The target is an HTH LytTR-type domain-containing protein from Pedobacter.

Target sequence: MSNAVCKLKIRDINYLEALGDYVKINVDEQDHTIHSSLKTIEKKLPVDIFLRVHRSFIINISKIDKVEGKTLVINNNLIPVSDAYKADLNKRMNCW

Starting antibody Fv, numbered sequentially along each chain: VH: QVQLVQSGAEVKKPGESVKVSCKASGYNFEDYLLHWVRQAPGQGLEWMGWIYLKKGKTQYNEKFKGRVTITADKSTSTAYMELSSLRSEDTAVYYCARSGKGAFYWGQGTTVTVSS VL: DIQMTQSPSSLSASVGDRVTITCKASQNINDNLAWYQQKPGKAPKLLISSASTLQSGVPSRFSGSGSGTDFTLTISSLQPEDFATYFCQQYFTAPFTFGQGTKVEIK

This is the structural model for those sequences.
Amino acid sequence: MSNAVCKLKIRDINYLEALGDYVKINVDEQDHTIHSSLKTIEKKLPVDIFLRVHRSFIINISKIDKVEGKTLVINNNLIPVSDAYKADLNKRMNCW
Amino acid sequence: QVQLVQSGAEVKKPGESVKVSCKASGYNFEDYLLHWVRQAPGQGLEWMGWIYLKKGKTQYNEKFKGRVTITADKSTSTAYMELSSLRSEDTAVYYCARSGKGAFYWGQGTTVTVSS
Amino acid sequence: DIQMTQSPSSLSASVGDRVTITCKASQNINDNLAWYQQKPGKAPKLLISSASTLQSGVPSRFSGSGSGTDFTLTISSLQPEDFATYFCQQYFTAPFTFGQGTKVEIK
């Protein structure tokens, strides 16, 4: 993992989004963009903190503000959850 | 074959805006990031921002945020860069470039001259 | 932001000389480094991507090496058509940044 990702506190990351051959890393009031893939980054992220919810998104479970159907709200952003990942999300949500 | 064909040279006065176009061909336009980079006379290259049409996302260099707007028209495979509140130091050649695996494929450049 | 520092800023060399241009990144960029050649009045032309991958149609006298922060472009036997300015560029993280350029003049 590059210096840019290594310098971010993992718990401050809200979500990661694939944008072509780049990954956007959302941290509160700023975004960081690195040349990588979600597949590569996913292997390096703590599985107890992060979950892949879409082919284009990895999210920090503790940062989910709201769940509405197949959409998560995280830091005022709408994050889709694809059907392939919904079972894992349901398992990880300590349901209410 | 990837081609990026840009609009012609522009002469502007300070305070005006300029909008440069970049027509893409030879690839699926929405699948790749398209960048804008400028080069002032006798100076280096300066990245301005990108657009990724597949996701409707843009990112701008902080230096230009607030003055630059990058848009695209999927139906014509054309990207646009608009720079507002022009100053004499904005005189430069403006390039569009496509990236996909890091490497840039450049348009021919558009000279923008800002003079009083 | 990642600063890209090239050296030298200019050089003069004879046809047949070996020319070396260096590029230093202020942070680790892995191999996400490109080299471009730019002739007056023309758009930059990609020579090398991924630090060392020579682009199709580029003469084999051009080569690149390095990873992390230190990178080198080498022209093994300078030719008259190699008169140009050369730029390195990191494409690891936005903002994407370029070296200041190295002007190569043929004696």

All structures and outcomes here are computed, and none has been tested in the lab.

## Candidate 1

VL F92->Y with T93->I, both in CDR-L3, is predicted to be harmful. Y92 keeps the backbone hydrogen bond to target H35, and its contact with target S2 becomes a hydrogen bond. I93 reaches target A4 but has no hydroxyl to bond with the target T33 backbone. VL Y91 also loses its bond to target Y22. The starting design remains the incumbent.

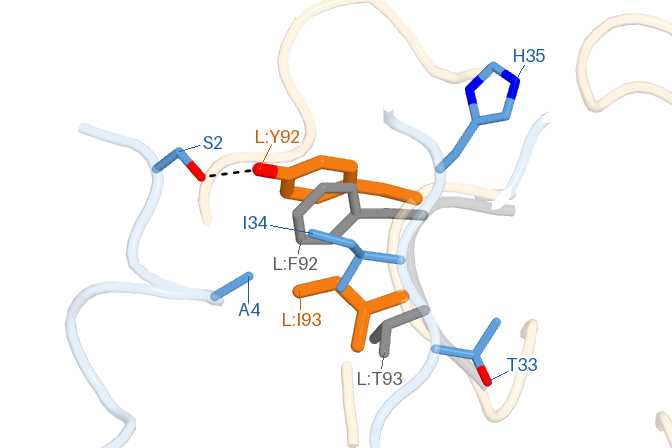
VL F92->Y and T93->I beside target S2, A4, T33, I34 and H35, with old side chains gray, new ones orange and target residues blue. These views use one predicted model apiece and draw its polar contacts as dashes; the text follows the consensus of the predictions, so the two can differ.

## Candidate 2

With VH Y52->R in CDR-H2 and G100->F in CDR-H3, predicted affinity is far lower. Y52 lay against target L19 and G20, and G100 only grazed target D21. The new complex cannot be placed reliably, so its contacts are unknown. A charge beside leucine or a ring in place of glycine could each be costly.

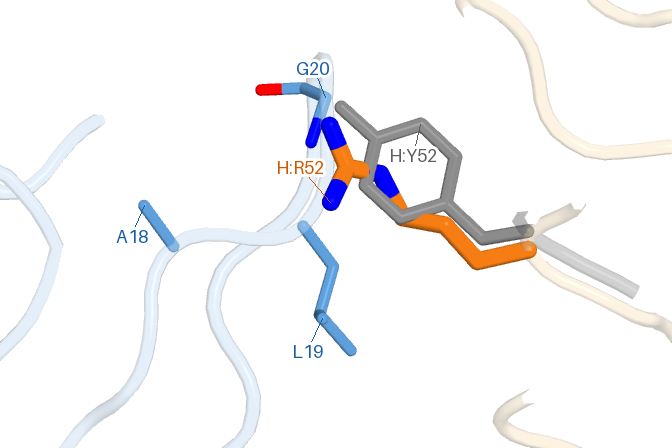
VH Y52->R with target A18, L19 and G20.

## Candidate 3

VL T93->I alone is inferior by the score. Isoleucine keeps the contact with target I34 and adds A4, but again gives up the hydrogen bond to the target T33 backbone. Elsewhere, VH G102 gains a bond to target H35 and VH K57 slips off target L19. In this setting, the extra nonpolar contact apparently does not repay the losses.

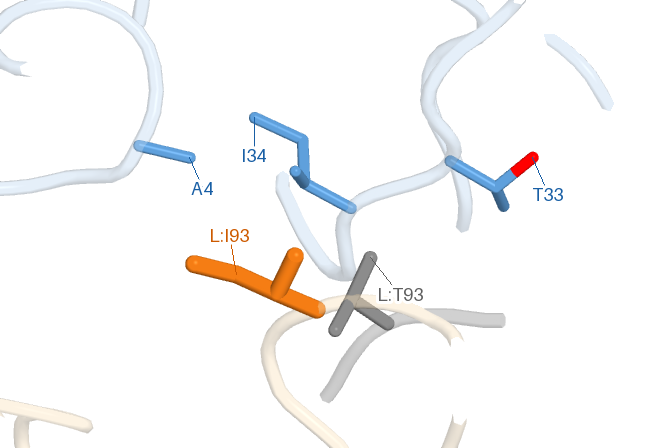
VL T93->I near target A4, T33 and I34.

## Candidate 4

VL F92->I lowers predicted affinity. The main-chain bond to target H35 survives, but the shorter, branched side chain misses target S2, which the ring reached. VH K57 also loses target L19. A ring seems better suited to reaching the target's N-terminus.

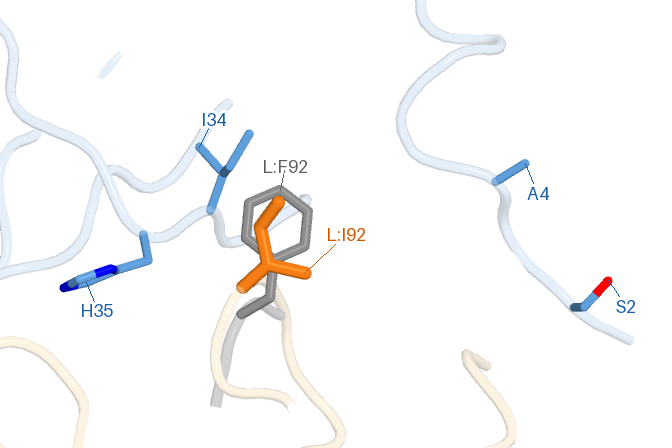
VL F92->I near target S2, A4, I34 and H35.

## Candidate 5

Together, VH Y52->F and VL Y91->F are predicted to be harmful. Each removes only a hydroxyl, and direct contacts persist: F52 with target L19 and G20, F91 with target Y22 and H35. The losses are indirect, as VH K55 drops its hydrogen bond to target S56 and VH K57 leaves target L19. Neither change can be singled out.

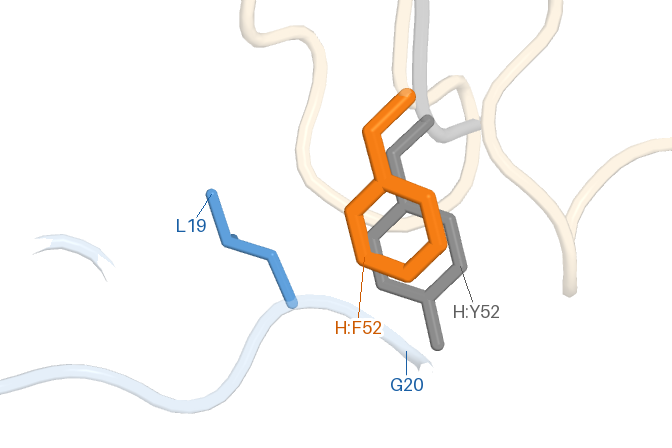
VH Y52->F against target L19 and G20.

## Candidate 6

VH K101->N in CDR-H3 is predicted to be harmless. Lysine only brushes target D21 and H35, with no salt bridge to lose. Asparagine bonds to D21 through its backbone, which needs no particular side chain. With no clear gain, the incumbent stays.

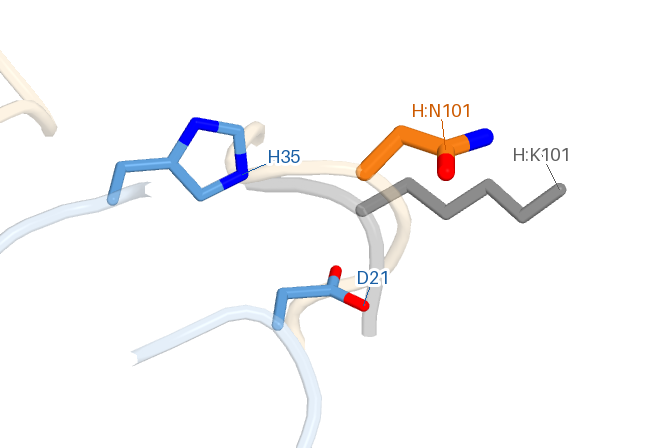
VH K101->N near target D21 and H35.

## Candidate 7

VL F96->L in CDR-L3 gives higher predicted affinity and becomes the incumbent. Both side chains rest against target Y22, so that contact alone does not explain the gain. The smaller leucine may let the loops settle more closely. In the new model, the backbones of VH K101 and G102 bond to target D21, and VL N28 meets target N3.

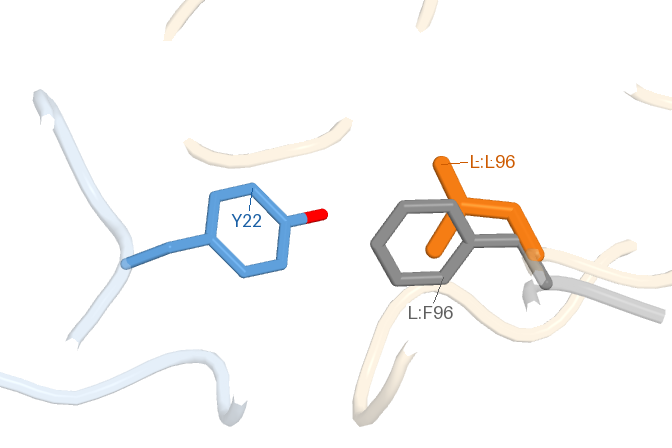
VL F96->L against target Y22.

## Candidate 8

VH S99->D in CDR-H3 is level with the incumbent by the score and is not kept. Serine has no lasting target contact, while aspartate brings a negative charge close to target D21. The bond from VH G102 to D21 and the contact of VL N28 with target N3 disappear, surprisingly at no clear cost.

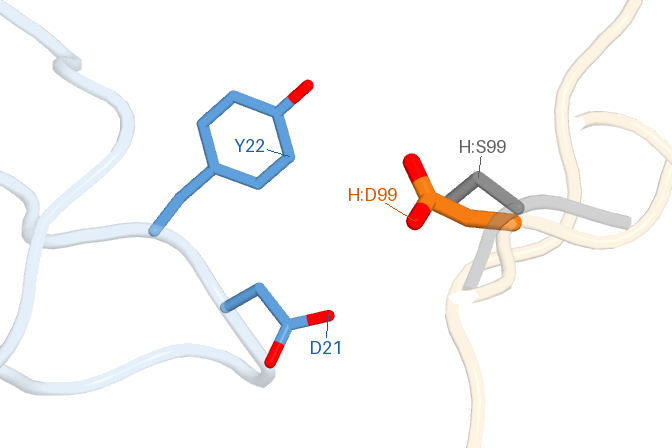
VH S99->D near target D21 and Y22.

## Candidate 9

VL Y91->I with F92->S is far inferior by the score. I91 still bonds to target Y22 and touches H35, but S92 keeps only its backbone bond to target H35, abandoning S2 and A4. VL T93 loses its bond to target T33, and VH G102 its bond to target D21. Removing two adjacent rings may leave CDR-L3 poorly supported.

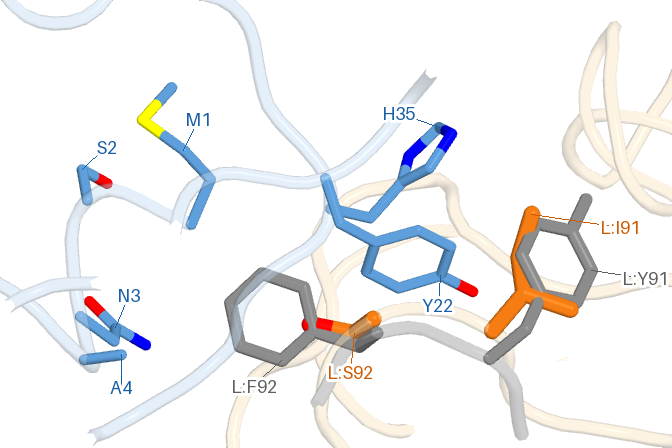
VL Y91->I and F92->S with target M1, S2, N3, A4, Y22 and H35.

## Candidate 10

VH Y52->L with VL T93->I leaves predicted affinity about the same, and neither is kept. L52 holds target L19 but not G20. I93 loses the bond to target T33, while VL A94 gains contact there. VH K54 also nears the like-charged target R55. T93->I was costly in candidate 3, so its effect seems to depend on the surrounding residues.

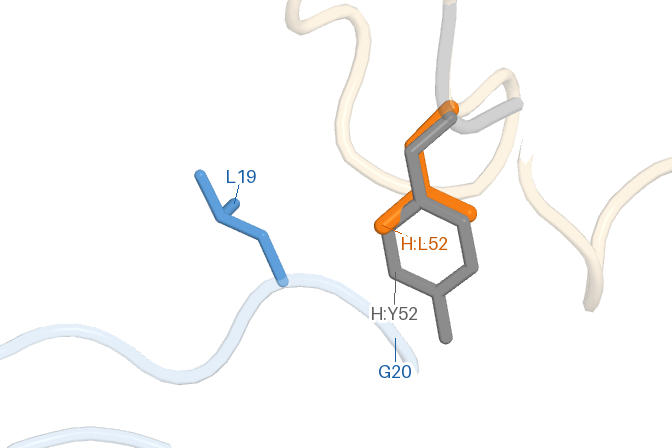
VH Y52->L beside target L19 and G20.

## Candidate 11

On its own, VL F92->Y is predicted to be harmless. The ring shifts from target S2 and A4 to N3, and the residue gains a hydrogen bond to the A4 backbone while keeping the one to H35. VL N28 loses target N3. The exchange appears even, and the incumbent stands.

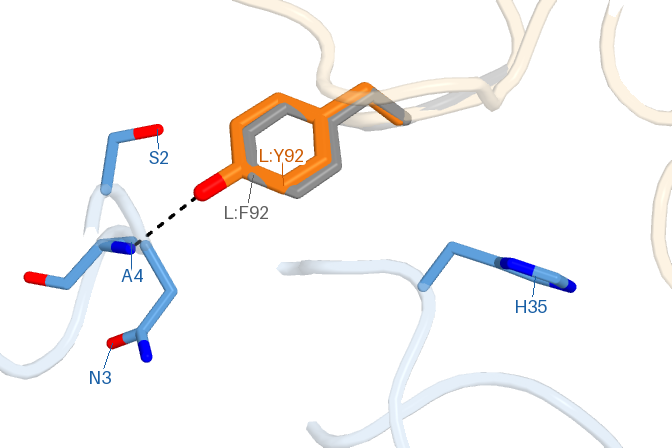
VL F92->Y near target S2, N3, A4 and H35.

## Candidate 12

Predicted affinity is lower with VL Y91->L. The backbone bond to target Y22 remains, but leucine loses the ring's contact with target H35. VH K101 and G102 both lose their bonds to target D21. Tyrosine may therefore both cover the histidine and help position the neighboring CDR-H3.

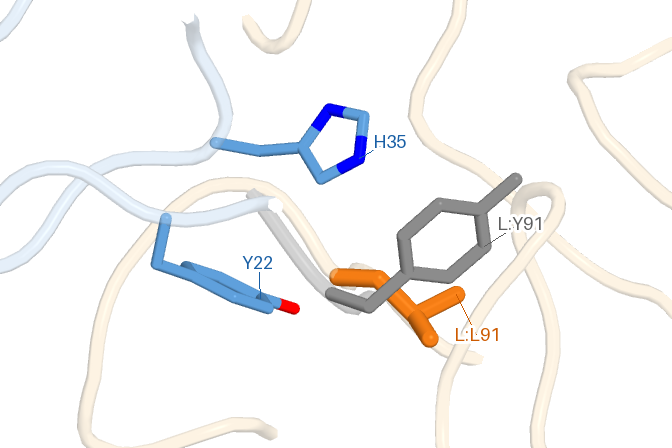
VL Y91->L with target Y22 and H35.

## Candidate 13

VL F92->Y with T93->I, now on the L96 background, ties with the incumbent by the score and is set aside. Y92 bonds to the backbones of target A4 and H35. I93 gives up the bond to target T33 and only skims A4, T33 and I34. The same pair fared worse in candidate 1, where, unlike here, VL Y91 also lost its bond to target Y22.

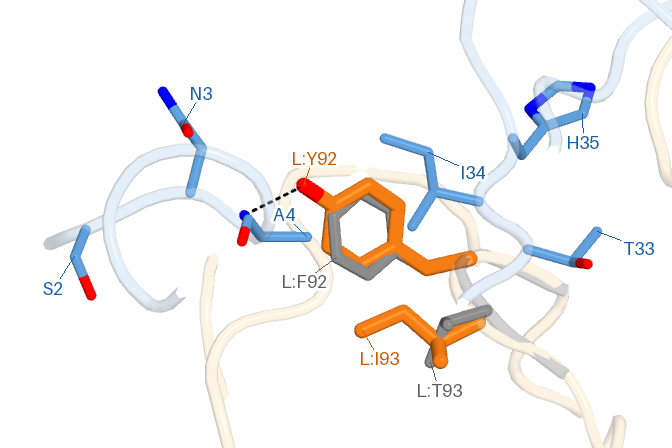
VL F92->Y and T93->I near target S2, N3, A4, T33, I34 and H35.

## Candidate 14

VH G102->R in CDR-H3 is predicted to be harmful. Glycine's backbone bonds to target D21, whereas arginine finds no stable partner, despite that acid's opposite charge. Candidate 8 lost the same bond without clear cost, so added bulk or lost glycine flexibility may matter more than the bond itself.

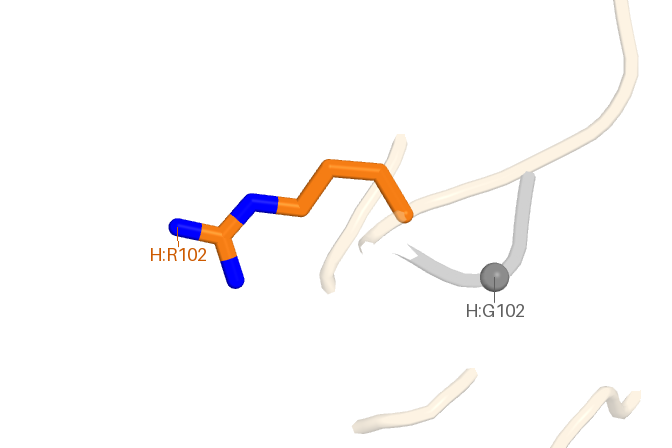
VH G102->R with the old binder laid onto the new pose and no target residue close enough to draw.

## Candidate 15

VL F92->Y with A94->T is superior by the score and becomes the incumbent. Y92 bonds to the backbones of target N3, A4 and H35. T94 retains the main-chain bond to target T33 and adds close contact with it, plausibly through its larger side chain. VH W50 moves from target L19 to Y22 and T33, and VH K55 also leaves L19. Since F92->Y alone was neutral, the gain seems to need T94, either by itself or in partnership with Y92.

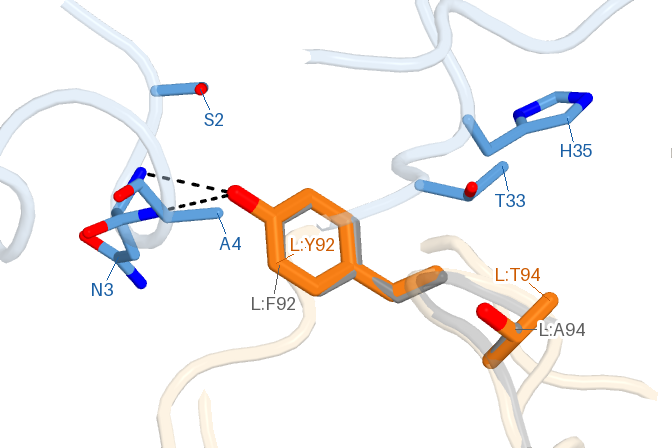
VL F92->Y and A94->T with target S2, N3, A4, T33 and H35.

## Candidate 16

VH K57->S in CDR-H2 is predicted to be harmless but is not adopted. Lysine forms a salt bridge with target E17 and leans on L19, yet sits near the positive target K24. Serine retains only a faint touch on L19. Losing the attraction and the repulsion together may roughly cancel.

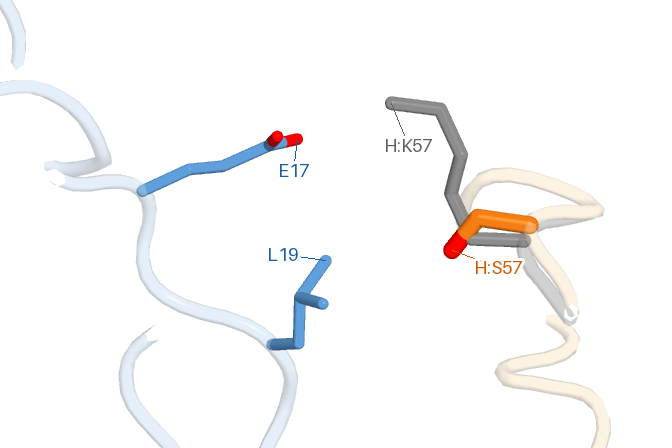
VH K57->S near target E17 and L19.

## The final design

The best design is candidate 15, carrying VL F92->Y, A94->T and F96->L. Its predicted affinity is far higher than that of the start, and its interface is modelled with moderate confidence.

Final sequences: VH: QVQLVQSGAEVKKPGESVKVSCKASGYNFEDYLLHWVRQAPGQGLEWMGWIYLKKGKTQYNEKFKGRVTITADKSTSTAYMELSSLRSEDTAVYYCARSGKGAFYWGQGTTVTVSS VL: DIQMTQSPSSLSASVGDRVTITCKASQNINDNLAWYQQKPGKAPKLLISSASTLQSGVPSRFSGSGSGTDFTLTISSLQPEDFATYFCQQYYTTPLTFGQGTKVEIK

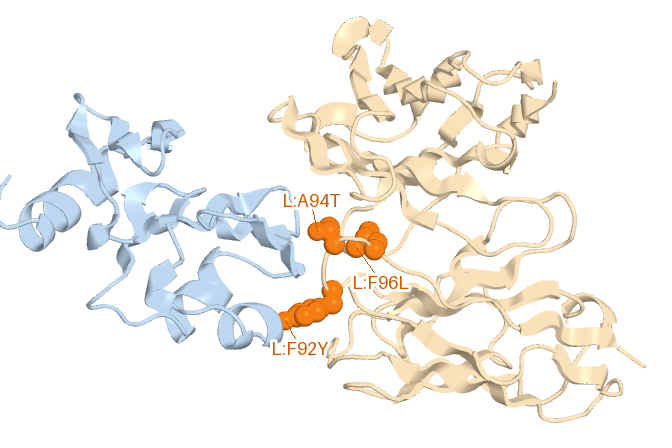
The final complex, with the target pale blue, the binder pale orange and side chains that differ from the start as orange spheres.

## What this target wants

The predictions favor a CDR-L3 that runs along the target's T33 to H35 strand, held by backbone bonds from VL 92 and 94. Around those bonds they favor tyrosine at VL 91 against target H35, a ring at 92 reaching the target's N-terminus, and leucine over phenylalanine at 96 against target Y22. Threonine suits VL 94, at least alongside Y92. It is also the safer choice at 93, where isoleucine never brings a gain.

In VH, the final model has L33 and W50 against target Y22, Y52 over target L19 and G20, and K55 paired with target E17. VH 57, 99 and 101 each tolerate the one replacement tried.

The predictions argue against aliphatic or small residues at VL 91 and 92, arginine at VH 102, and the combination of VH R52 with F100.